Engineer: The target is a muconolactone isomerase domain-containing protein from a Heimdallarchaeota archaeon, possibly just one domain of it: MKYITTGKPRGGDLPPNYLELLKSAKEWINTRKSSGAIESIYGFVPNGGFAIGNYDSHEKAWEDLVSYPLYSYLDWEVKPIIDFITLIDKIITMSSSQ

The starting design is an 87-residue helical minibinder: SREERREIRRHKREKYRLIREMRRLYRRALRRGAITRREFRQSIAFLRRLRREVDEVDEGFLARLQAKAYRHQYRRVEKYLERRMAQ

The predicted pose of the binder on its target:
């Protein structure tokens, strides 16, 4: 199932090891792109970002996310997503059930 | 439920322990001159924020998730500070 994971900065001071955490974050991301767990990932300008990922459940998506090197420095949201036309068709079908 | 409350308390104790251990690592690094007083203060302020967030969790799943996050944080802090003290 697809999930959108969105991170926004918490504010406050950066840790002394921020550059090392960024290097580890690149490795974390690249591993997941290679495995297909992350389908796409982008940064917002000037800060924050989002990813589209493939996980078996909402719980699995969160459990992977907490291993992200910068996890503790952003506020996160993880939502399931589907194709929007598919969503509309499901709503139409449910509304048409008599 | 009683089981969920016990789970929350168990993870809460672990999260507090991890924060205490990270604080000890930063103190040792400061004593050894591996980090500056500014770096120490910034790190302790961040740990205070993490500590406040422990008290806000009231679901078993979220408590387990946060404890896992703090275990990852501890391992990264430990590795980083050991490297700094070895240089």
């Amino acid at each position: 199932m697809k999930y959108i994971t969105t991170g926004k900065p918490r504010g406050g001071d950066l840790p002394p090891n921020y550059l090392e955490l960024l290097k580890s974050a690149k490795e974390w991301i690249n591993t997941r792109k290679s495995s297909g767990a992350i389908e796409s990932i982008y940064g917002f300008v000037p800060n924050g970002g989002f990813a589209i990922g493939n996980y078996d459940s909402h719980e699995k998506a969160w459990e992977d996310l907490v291993s992200y090197p910068l996890y503790s420095y952003l506020d996160w949201e993880v939502k399931p997503i589907i194709d929007f036309i598919t969503l509309i068709d499901k709503i139409i079908t449910m509304s048409s059930s008599q | 439920s009683r089981e969920e409350r016990r789970e929350i308390r168990r993870h809460k104790r672990e999260k507090y322990r991890l924060i205490r251990e990270m604080r000890r690592l930063y103190r040792r690094a400061l004593r050894r001159g591996a980090i500056t007083r500014r770096e120490f203060r910034q790190s302790i302020a961040f740990l205070r924020r993490l500590r406040r967030e422990v008290d806000e969790v009231d679901e078993g799943f979220l408590a387990r998730l946060q404890a896992k996050a703090y275990r990852h944080q501890y391992r990264r802090v430990e590795k980083y500070l050991e490297r700094r003290m070895a240089q």

What does the site look like?

Analyst: The target's helices supply acidic Glu20, Glu59 and Glu63, nonpolar Leu21 and Val66, aromatic Trp62, Tyr71 and Tyr73, and polar His58, Ser67 and Ser72. Its loops add Arg10, Asp13 through Asn17, and Pro69, and a strand adds Asp75. Every structure and binding outcome here is computed rather than measured. The starting design has no reliably predicted placement on the target, and each variant is compared with the parent, the best design so far.

Engineer: Is Gln66→Lys, in the binder's third helix, an upgrade for binding?

Analyst: Yes, a predicted upgrade, and it becomes the parent. The binder now settles into a definite position, with Lys66 grazing target Tyr71. So light a contact hardly explains the gain, though positive charge may suit this acidic face.

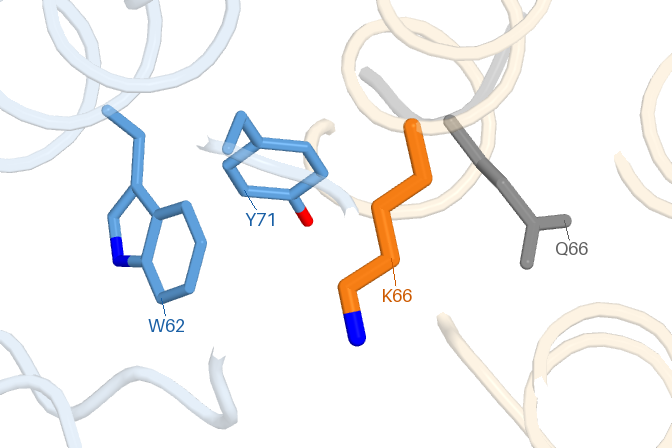
Gln66→Lys near target Trp62 and Tyr71, with the old side chain gray, the new one orange and target residues blue. These views use one predicted model apiece and draw its polar contacts as dashes; the description keeps to bonds found in a majority of the models.

Engineer: Would Leu62→Tyr with Lys66→Glu hurt how the binder sticks?

Analyst: Yes, it's predicted to hurt badly. In the parent, third-helix Leu62 rests against target Trp62 and Lys66 brushes target Tyr71; the variant has no dependable placement. Either the bulkier ring or the reversed charge could be responsible.

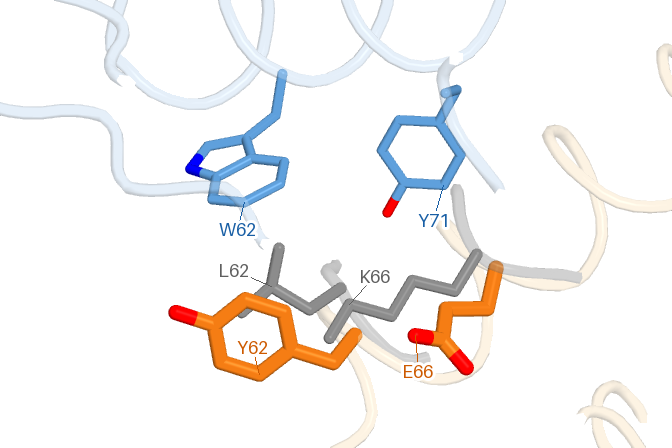
Leu62→Tyr and Lys66→Glu, with target Trp62 and Tyr71.

Engineer: What's the binding verdict on Glu53→Pro with Leu62→Val?

Analyst: Unfavorable: weaker predicted binding. Glu53, in the binder's second helix, forms a salt bridge with target Arg10, and Leu62 meets target Trp62. With both swapped, the docking becomes uncertain. Proline removes the charge and tends to disrupt helices, while valine has less reach than leucine, so both are suspects.

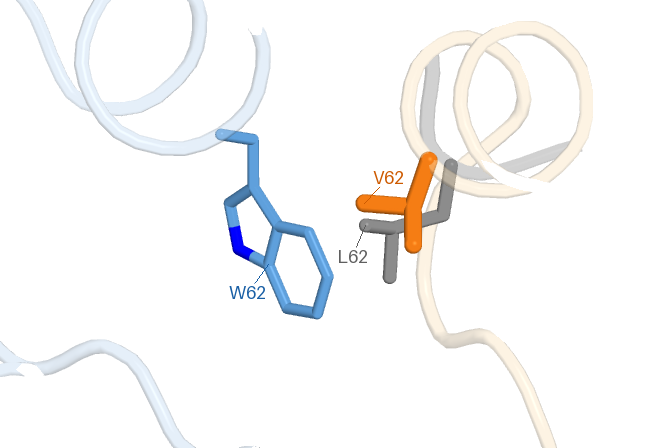
Leu62→Val beside target Trp62.

Engineer: Good or bad for binding: Lys68→Ala?

Analyst: Very bad, by the prediction. Lys68, on the third helix, pairs with target Glu63, and without it the binder finds no clear position. Alanine is probably too short to offer anything in place of that salt bridge.

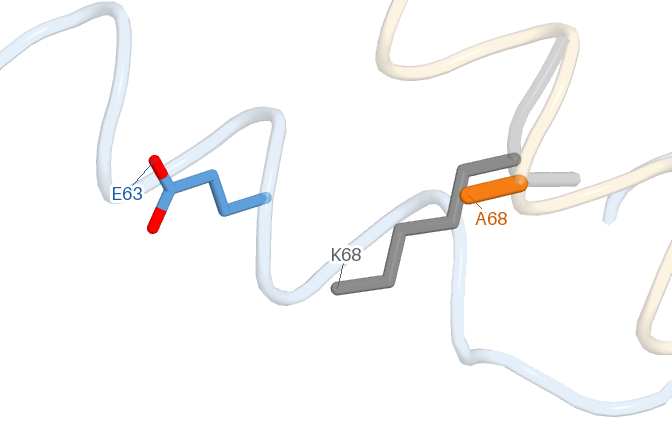
Lys68→Ala beside target Glu63.

Engineer: Is Lys66→Pro an upgrade over the parent?

Analyst: No, it's a large predicted downgrade. Lysine only skims target Tyr71, yet with proline the whole arrangement is in doubt. Proline gives up the charge and lacks the backbone NH that a helix needs, so it may also distort the third helix.

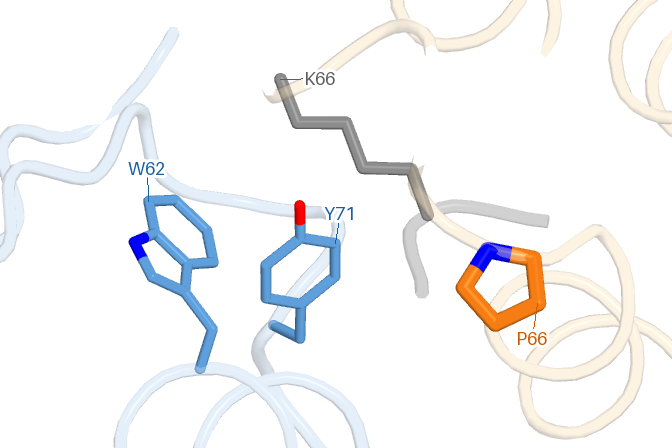
Lys66→Pro laid onto the parent's pose, with target Trp62 and Tyr71.

Engineer: Would Lys66→Trp hurt binding?

Analyst: Yes, it's expected to hurt a great deal. The light touch on target Tyr71 gives way to no settled complex at all. Having aromatic target residues nearby doesn't ensure that another ring fits; lysine's charge or flexibility may be what matters here.

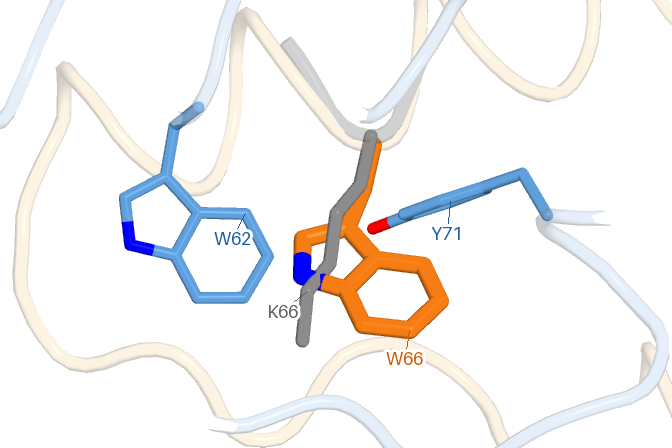
Lys66→Trp near target Trp62 and Tyr71.

Engineer: What's the verdict on Ser43→Lys?

Analyst: Strongly unfavorable: much weaker modelled binding. Ser43, on the second helix, just reaches target Pro16, and the lysine variant can't be placed reliably. A long side chain may crowd that loop, so extra positive charge isn't welcome everywhere.

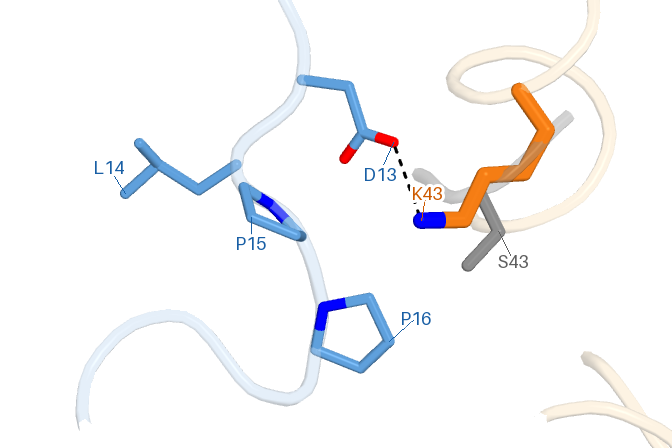
Ser43→Lys beside target Asp13, Leu14, Pro15 and Pro16.

Engineer: Good or bad: Tyr80→Ile?

Analyst: Bad, as computed. Tyr80, late in the third helix, lies against target Pro16 and Asn17, whereas isoleucine leaves the binding position unresolved. Aromatic rings often stack well on proline, and a shorter, branched side chain probably can't cover the same surface.

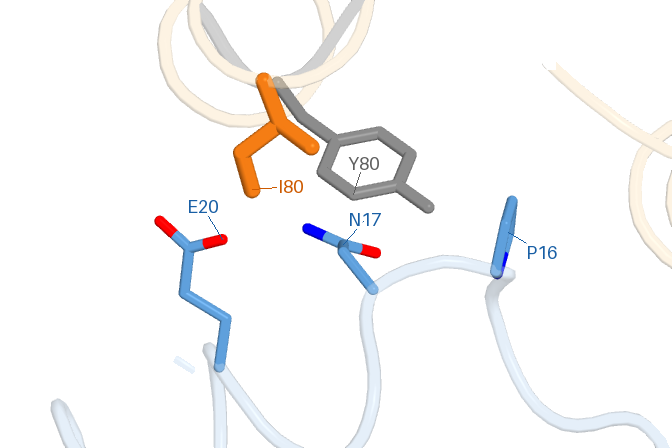
Tyr80→Ile with target Pro16, Asn17 and Glu20.

Engineer: Is Lys68→Tyr with Arg76→Trp an upgrade?

Analyst: No, the prediction is a steep downgrade. Lys68 bridges to target Glu63, while Arg76, also on the third helix, hydrogen-bonds to the backbone of target Ser67 and leans on target Pro69. With two uncharged rings instead, no convincing complex emerges, and the blame can't be divided.

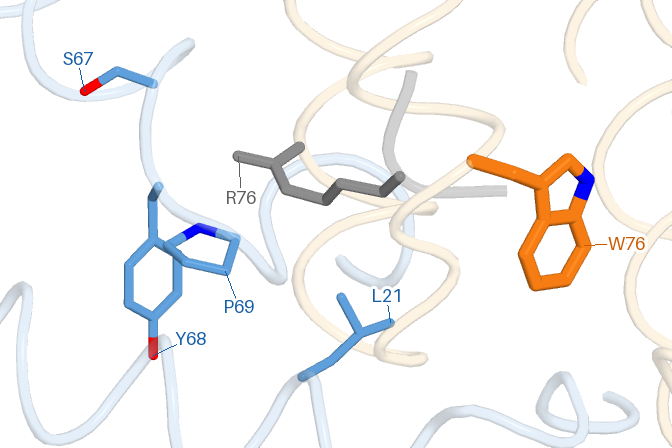
Arg76→Trp laid onto the parent's pose, with target Leu21, Ser67, Tyr68 and Pro69.

Engineer: Would Leu50→Phe hurt?

Analyst: Yes, it's predicted to hurt. Leu50, on the second helix, makes glancing contact with target Arg10 and Ser72; with phenylalanine, the placement becomes unreliable. Those faint contacts explain little, though the ring may fit poorly against the target or within the binder.

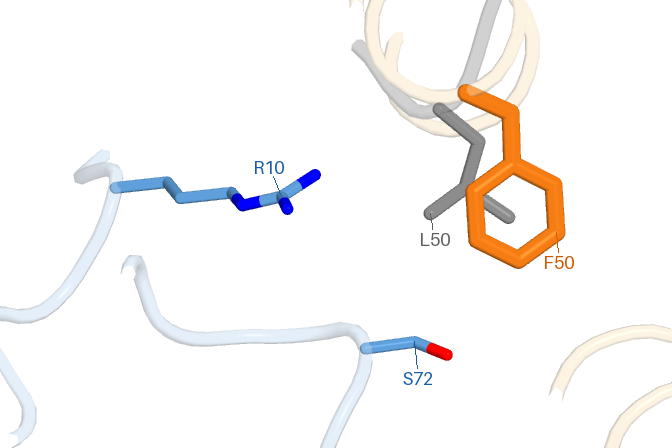
Leu50→Phe near target Arg10 and Ser72.

Engineer: What's the verdict on Glu39→Ile with Leu65→Lys?

Analyst: Unfavorable: far weaker predicted binding, with no trustworthy docking. In the parent, second-helix Glu39 sits against target Pro16, and third-helix Leu65 nestles among target Trp62, Glu63 and Val66. Putting a charge into that partly nonpolar pocket could be costly, but this pair doesn't isolate it.

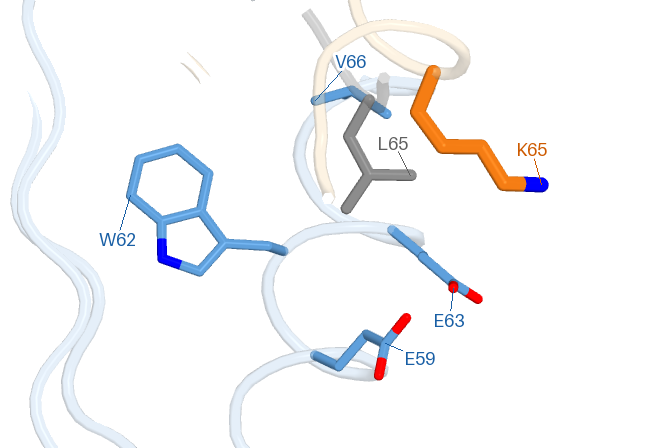
Leu65→Lys among target Glu59, Trp62, Glu63 and Val66.

Engineer: Good or bad: Lys68→Leu?

Analyst: Neither, in the prediction, so the parent stays. The salt bridge to target Glu63 is traded for nonpolar contact with target Val66. Elsewhere, binder Arg76 gains contact with target Leu21, and binder Arg49 comes close to the like-charged target Arg10. The binder also loses Gln42's contact with target Asp13, Leu62's with target Trp62, and Arg64's salt bridge to target Glu59. Apparently the bridge at position 68 is replaceable if the new side chain finds a contact of its own.

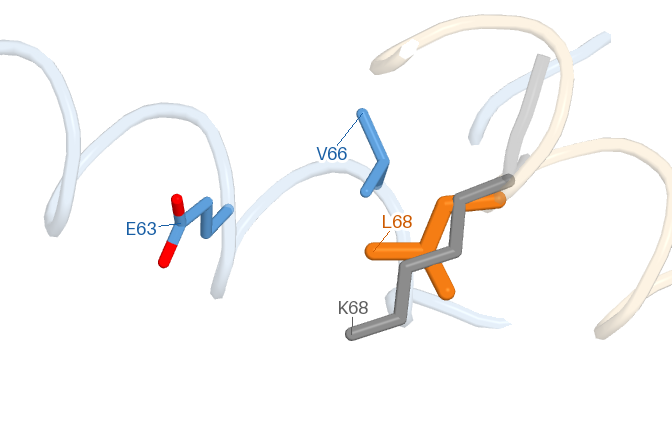
Lys68→Leu with target Glu63 and Val66.

Engineer: Is His72→Tyr an upgrade?

Analyst: Yes, a large predicted upgrade, and the new parent carries it alongside Lys66. On the third helix, histidine contacts target Ser67, while tyrosine covers both Ser67 and Val66 of the target. Binder Gln73 also gains a hydrogen bond to target Ser72. The longer ring probably fills the space better and helps seat the helix.

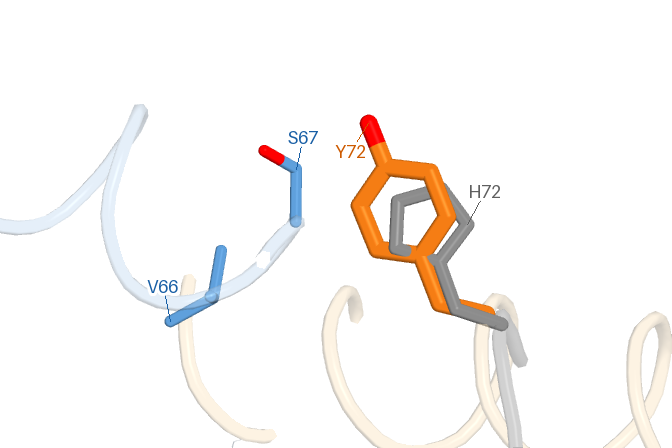
His72→Tyr against target Val66 and Ser67.

Engineer: Would Lys68→Gly hurt this parent?

Analyst: Yes, severely, according to the prediction. The salt bridge to target Glu63 goes, and with it any well-defined placement. Like alanine, glycine offers no substitute contact, and it may loosen the helix too.

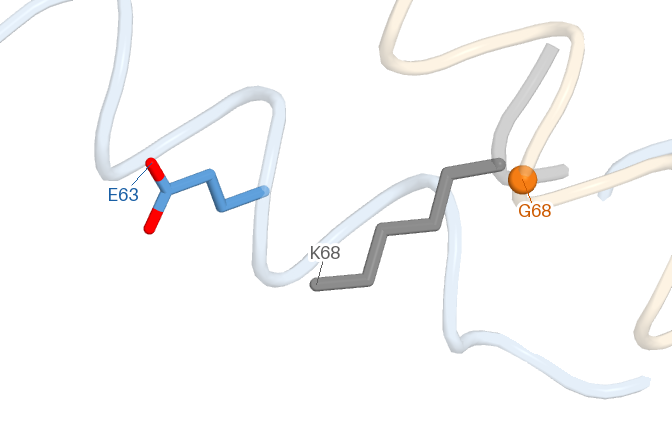
Lys68→Gly beside target Glu63.

Engineer: What's the verdict on Leu65→Ser?

Analyst: Unfavorable: weaker computed binding. In this parent, leucine presses against target Trp62 and Glu63; serine keeps only the tryptophan. Binder Lys66 picks up contact with that tryptophan too, but apparently can't make up for the lost nonpolar bulk.

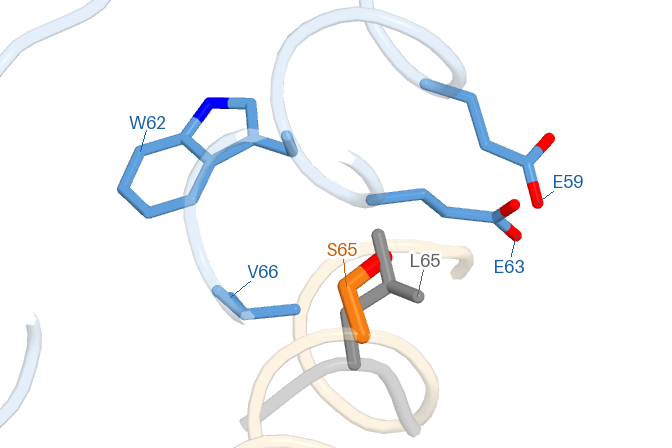
Leu65→Ser among target Glu59, Trp62, Glu63 and Val66.

Engineer: Good or bad: Gln42→Gly with Arg76→Asn?

Analyst: Predicted to be very bad. Second-helix Gln42 rests on target Asp13, which glycine scarcely reaches. Asn76 makes no lasting target contact, losing arginine's hydrogen bond to the backbone of target Ser67 and its contact with target Pro69. Both swaps shorten a contacting side chain, so either could account for the drop.

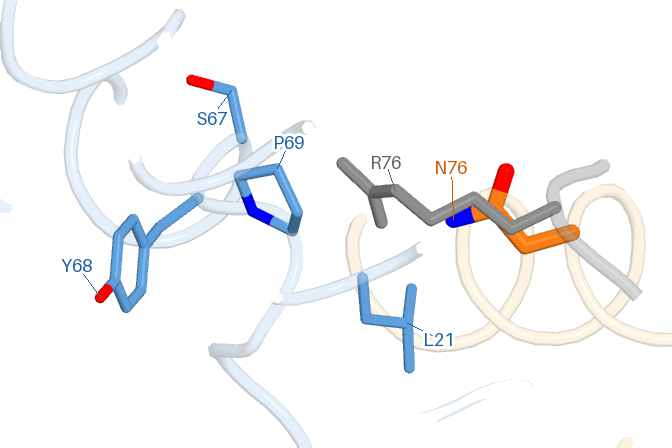
Arg76→Asn with target Leu21, Ser67, Tyr68 and Pro69.

Engineer: Is Leu50→Met with Leu65→Asn an upgrade?

Analyst: No, a predicted downgrade. Met50 still grazes target Ser72 but loses leucine's touch on target Arg10. Asn65 keeps contact with target Trp62 and Glu63, adds target Val66, and hydrogen-bonds to the backbone of target Glu59. Meanwhile, binder Gln73 loses its bond to target Ser72. Burying a polar amide may cost more than its new contacts return, though methionine could also be at fault.

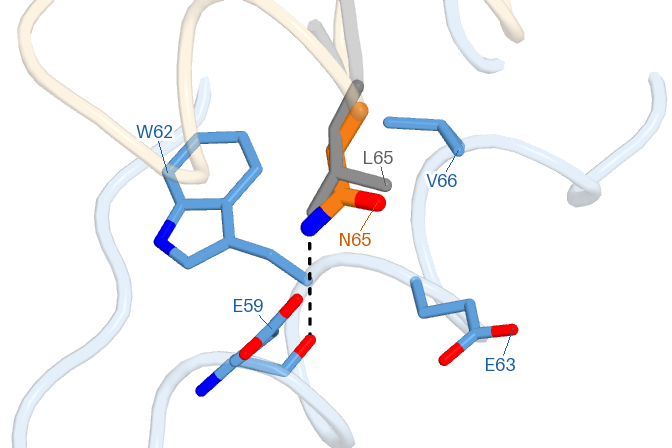
Leu65→Asn among target Glu59, Trp62, Glu63 and Val66.

Engineer: Would Leu65→Arg hurt?

Analyst: Yes, it's expected to hurt a lot. Leucine's fit against target Trp62 and Glu63 gives way to an uncertain docking. Despite the nearby target glutamates, this spot seems to prefer a compact nonpolar side chain, which agrees with the serine, asparagine and lysine variants.

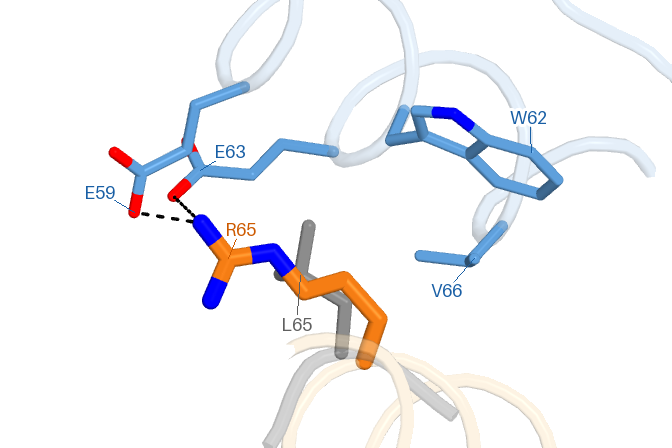
Leu65→Arg among target Glu59, Trp62, Glu63 and Val66.

Engineer: What's the verdict on Glu39→Gln with Phe40→Ala?

Analyst: Favorable: stronger predicted binding, and both swaps are kept. Gln39 lies against target Pro16 as glutamate does, and its second-helix neighbor at position 40 has no persistent target contact before or after. Binder Tyr26 and Ile35 now close in on that proline, and binder Arg49 gains a hydrogen bond to the backbone of target Arg10. Removing a charge or trimming a ring may let this region settle closer, but neither swap can be credited alone.

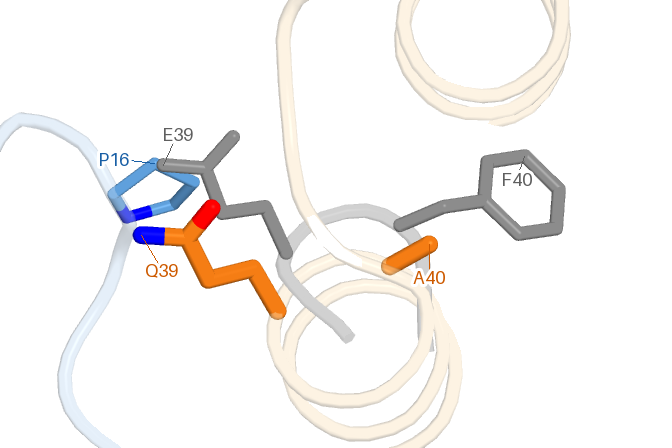
Glu39→Gln and Phe40→Ala, with target Pro16.

Engineer: Which design comes out best overall?

Analyst: That last variant, which combines Glu39→Gln, Phe40→Ala, Gln66→Lys and His72→Tyr. Its predicted binding is far better than the starting design's, and its interface is modelled with confidence.

Its sequence is: SREERREIRRHKREKYRLIREMRRLYRRALRRGAITRRQARQSIAFLRRLRREVDEVDEGFLARLKAKAYRYQYRRVEKYLERRMAQ

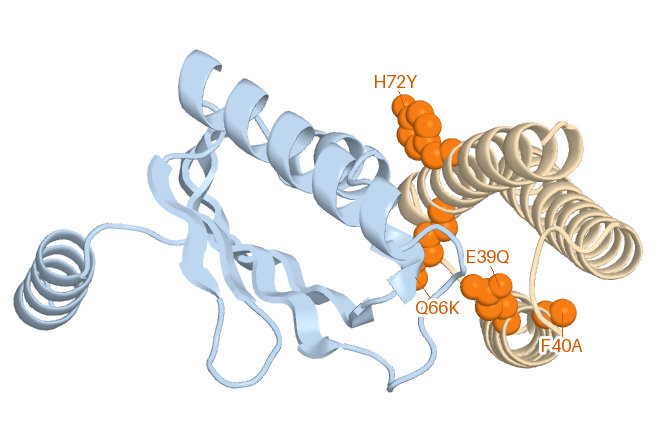
The whole final complex, with the target pale blue, the binder pale orange and the side chains that differ from the start as orange spheres.

Engineer: So what does this target want from a binder?

Analyst: The predictions favor a third helix that lays nonpolar side chains along the target's helical face. Binder Phe61, Leu62 and Leu65 gather around target Trp62, while Ala69 and Tyr72 cover target Val66. Leucine at 65 and tyrosine at 72 have direct support from single swaps.

Around that core, the modelled binder pairs Arg64, Lys68 and Arg83 with target Glu59, Glu63 and Glu20, respectively, although leucine does about as well at 68 in the one parent where it appears. Binder Gln73 and Arg76 add hydrogen bonds, and lysine is the favored residue at 66 despite its limited contact.

On the loops, binder Tyr26, Ile35, Gln39 and Tyr80 surround target Pro16, with the ring preferred over isoleucine at 80. Binder Phe46, Arg49 and Glu53 hold target Arg10 through nonpolar contact, a backbone hydrogen bond and a salt bridge.

The predictions argue against polar or charged residues at binder position 65, tiny ones at 68, proline or tryptophan at 66, lysine at 43 and phenylalanine at 50. Replacing Leu62, Glu53 or Arg76 also looks risky, though that evidence comes only from paired swaps.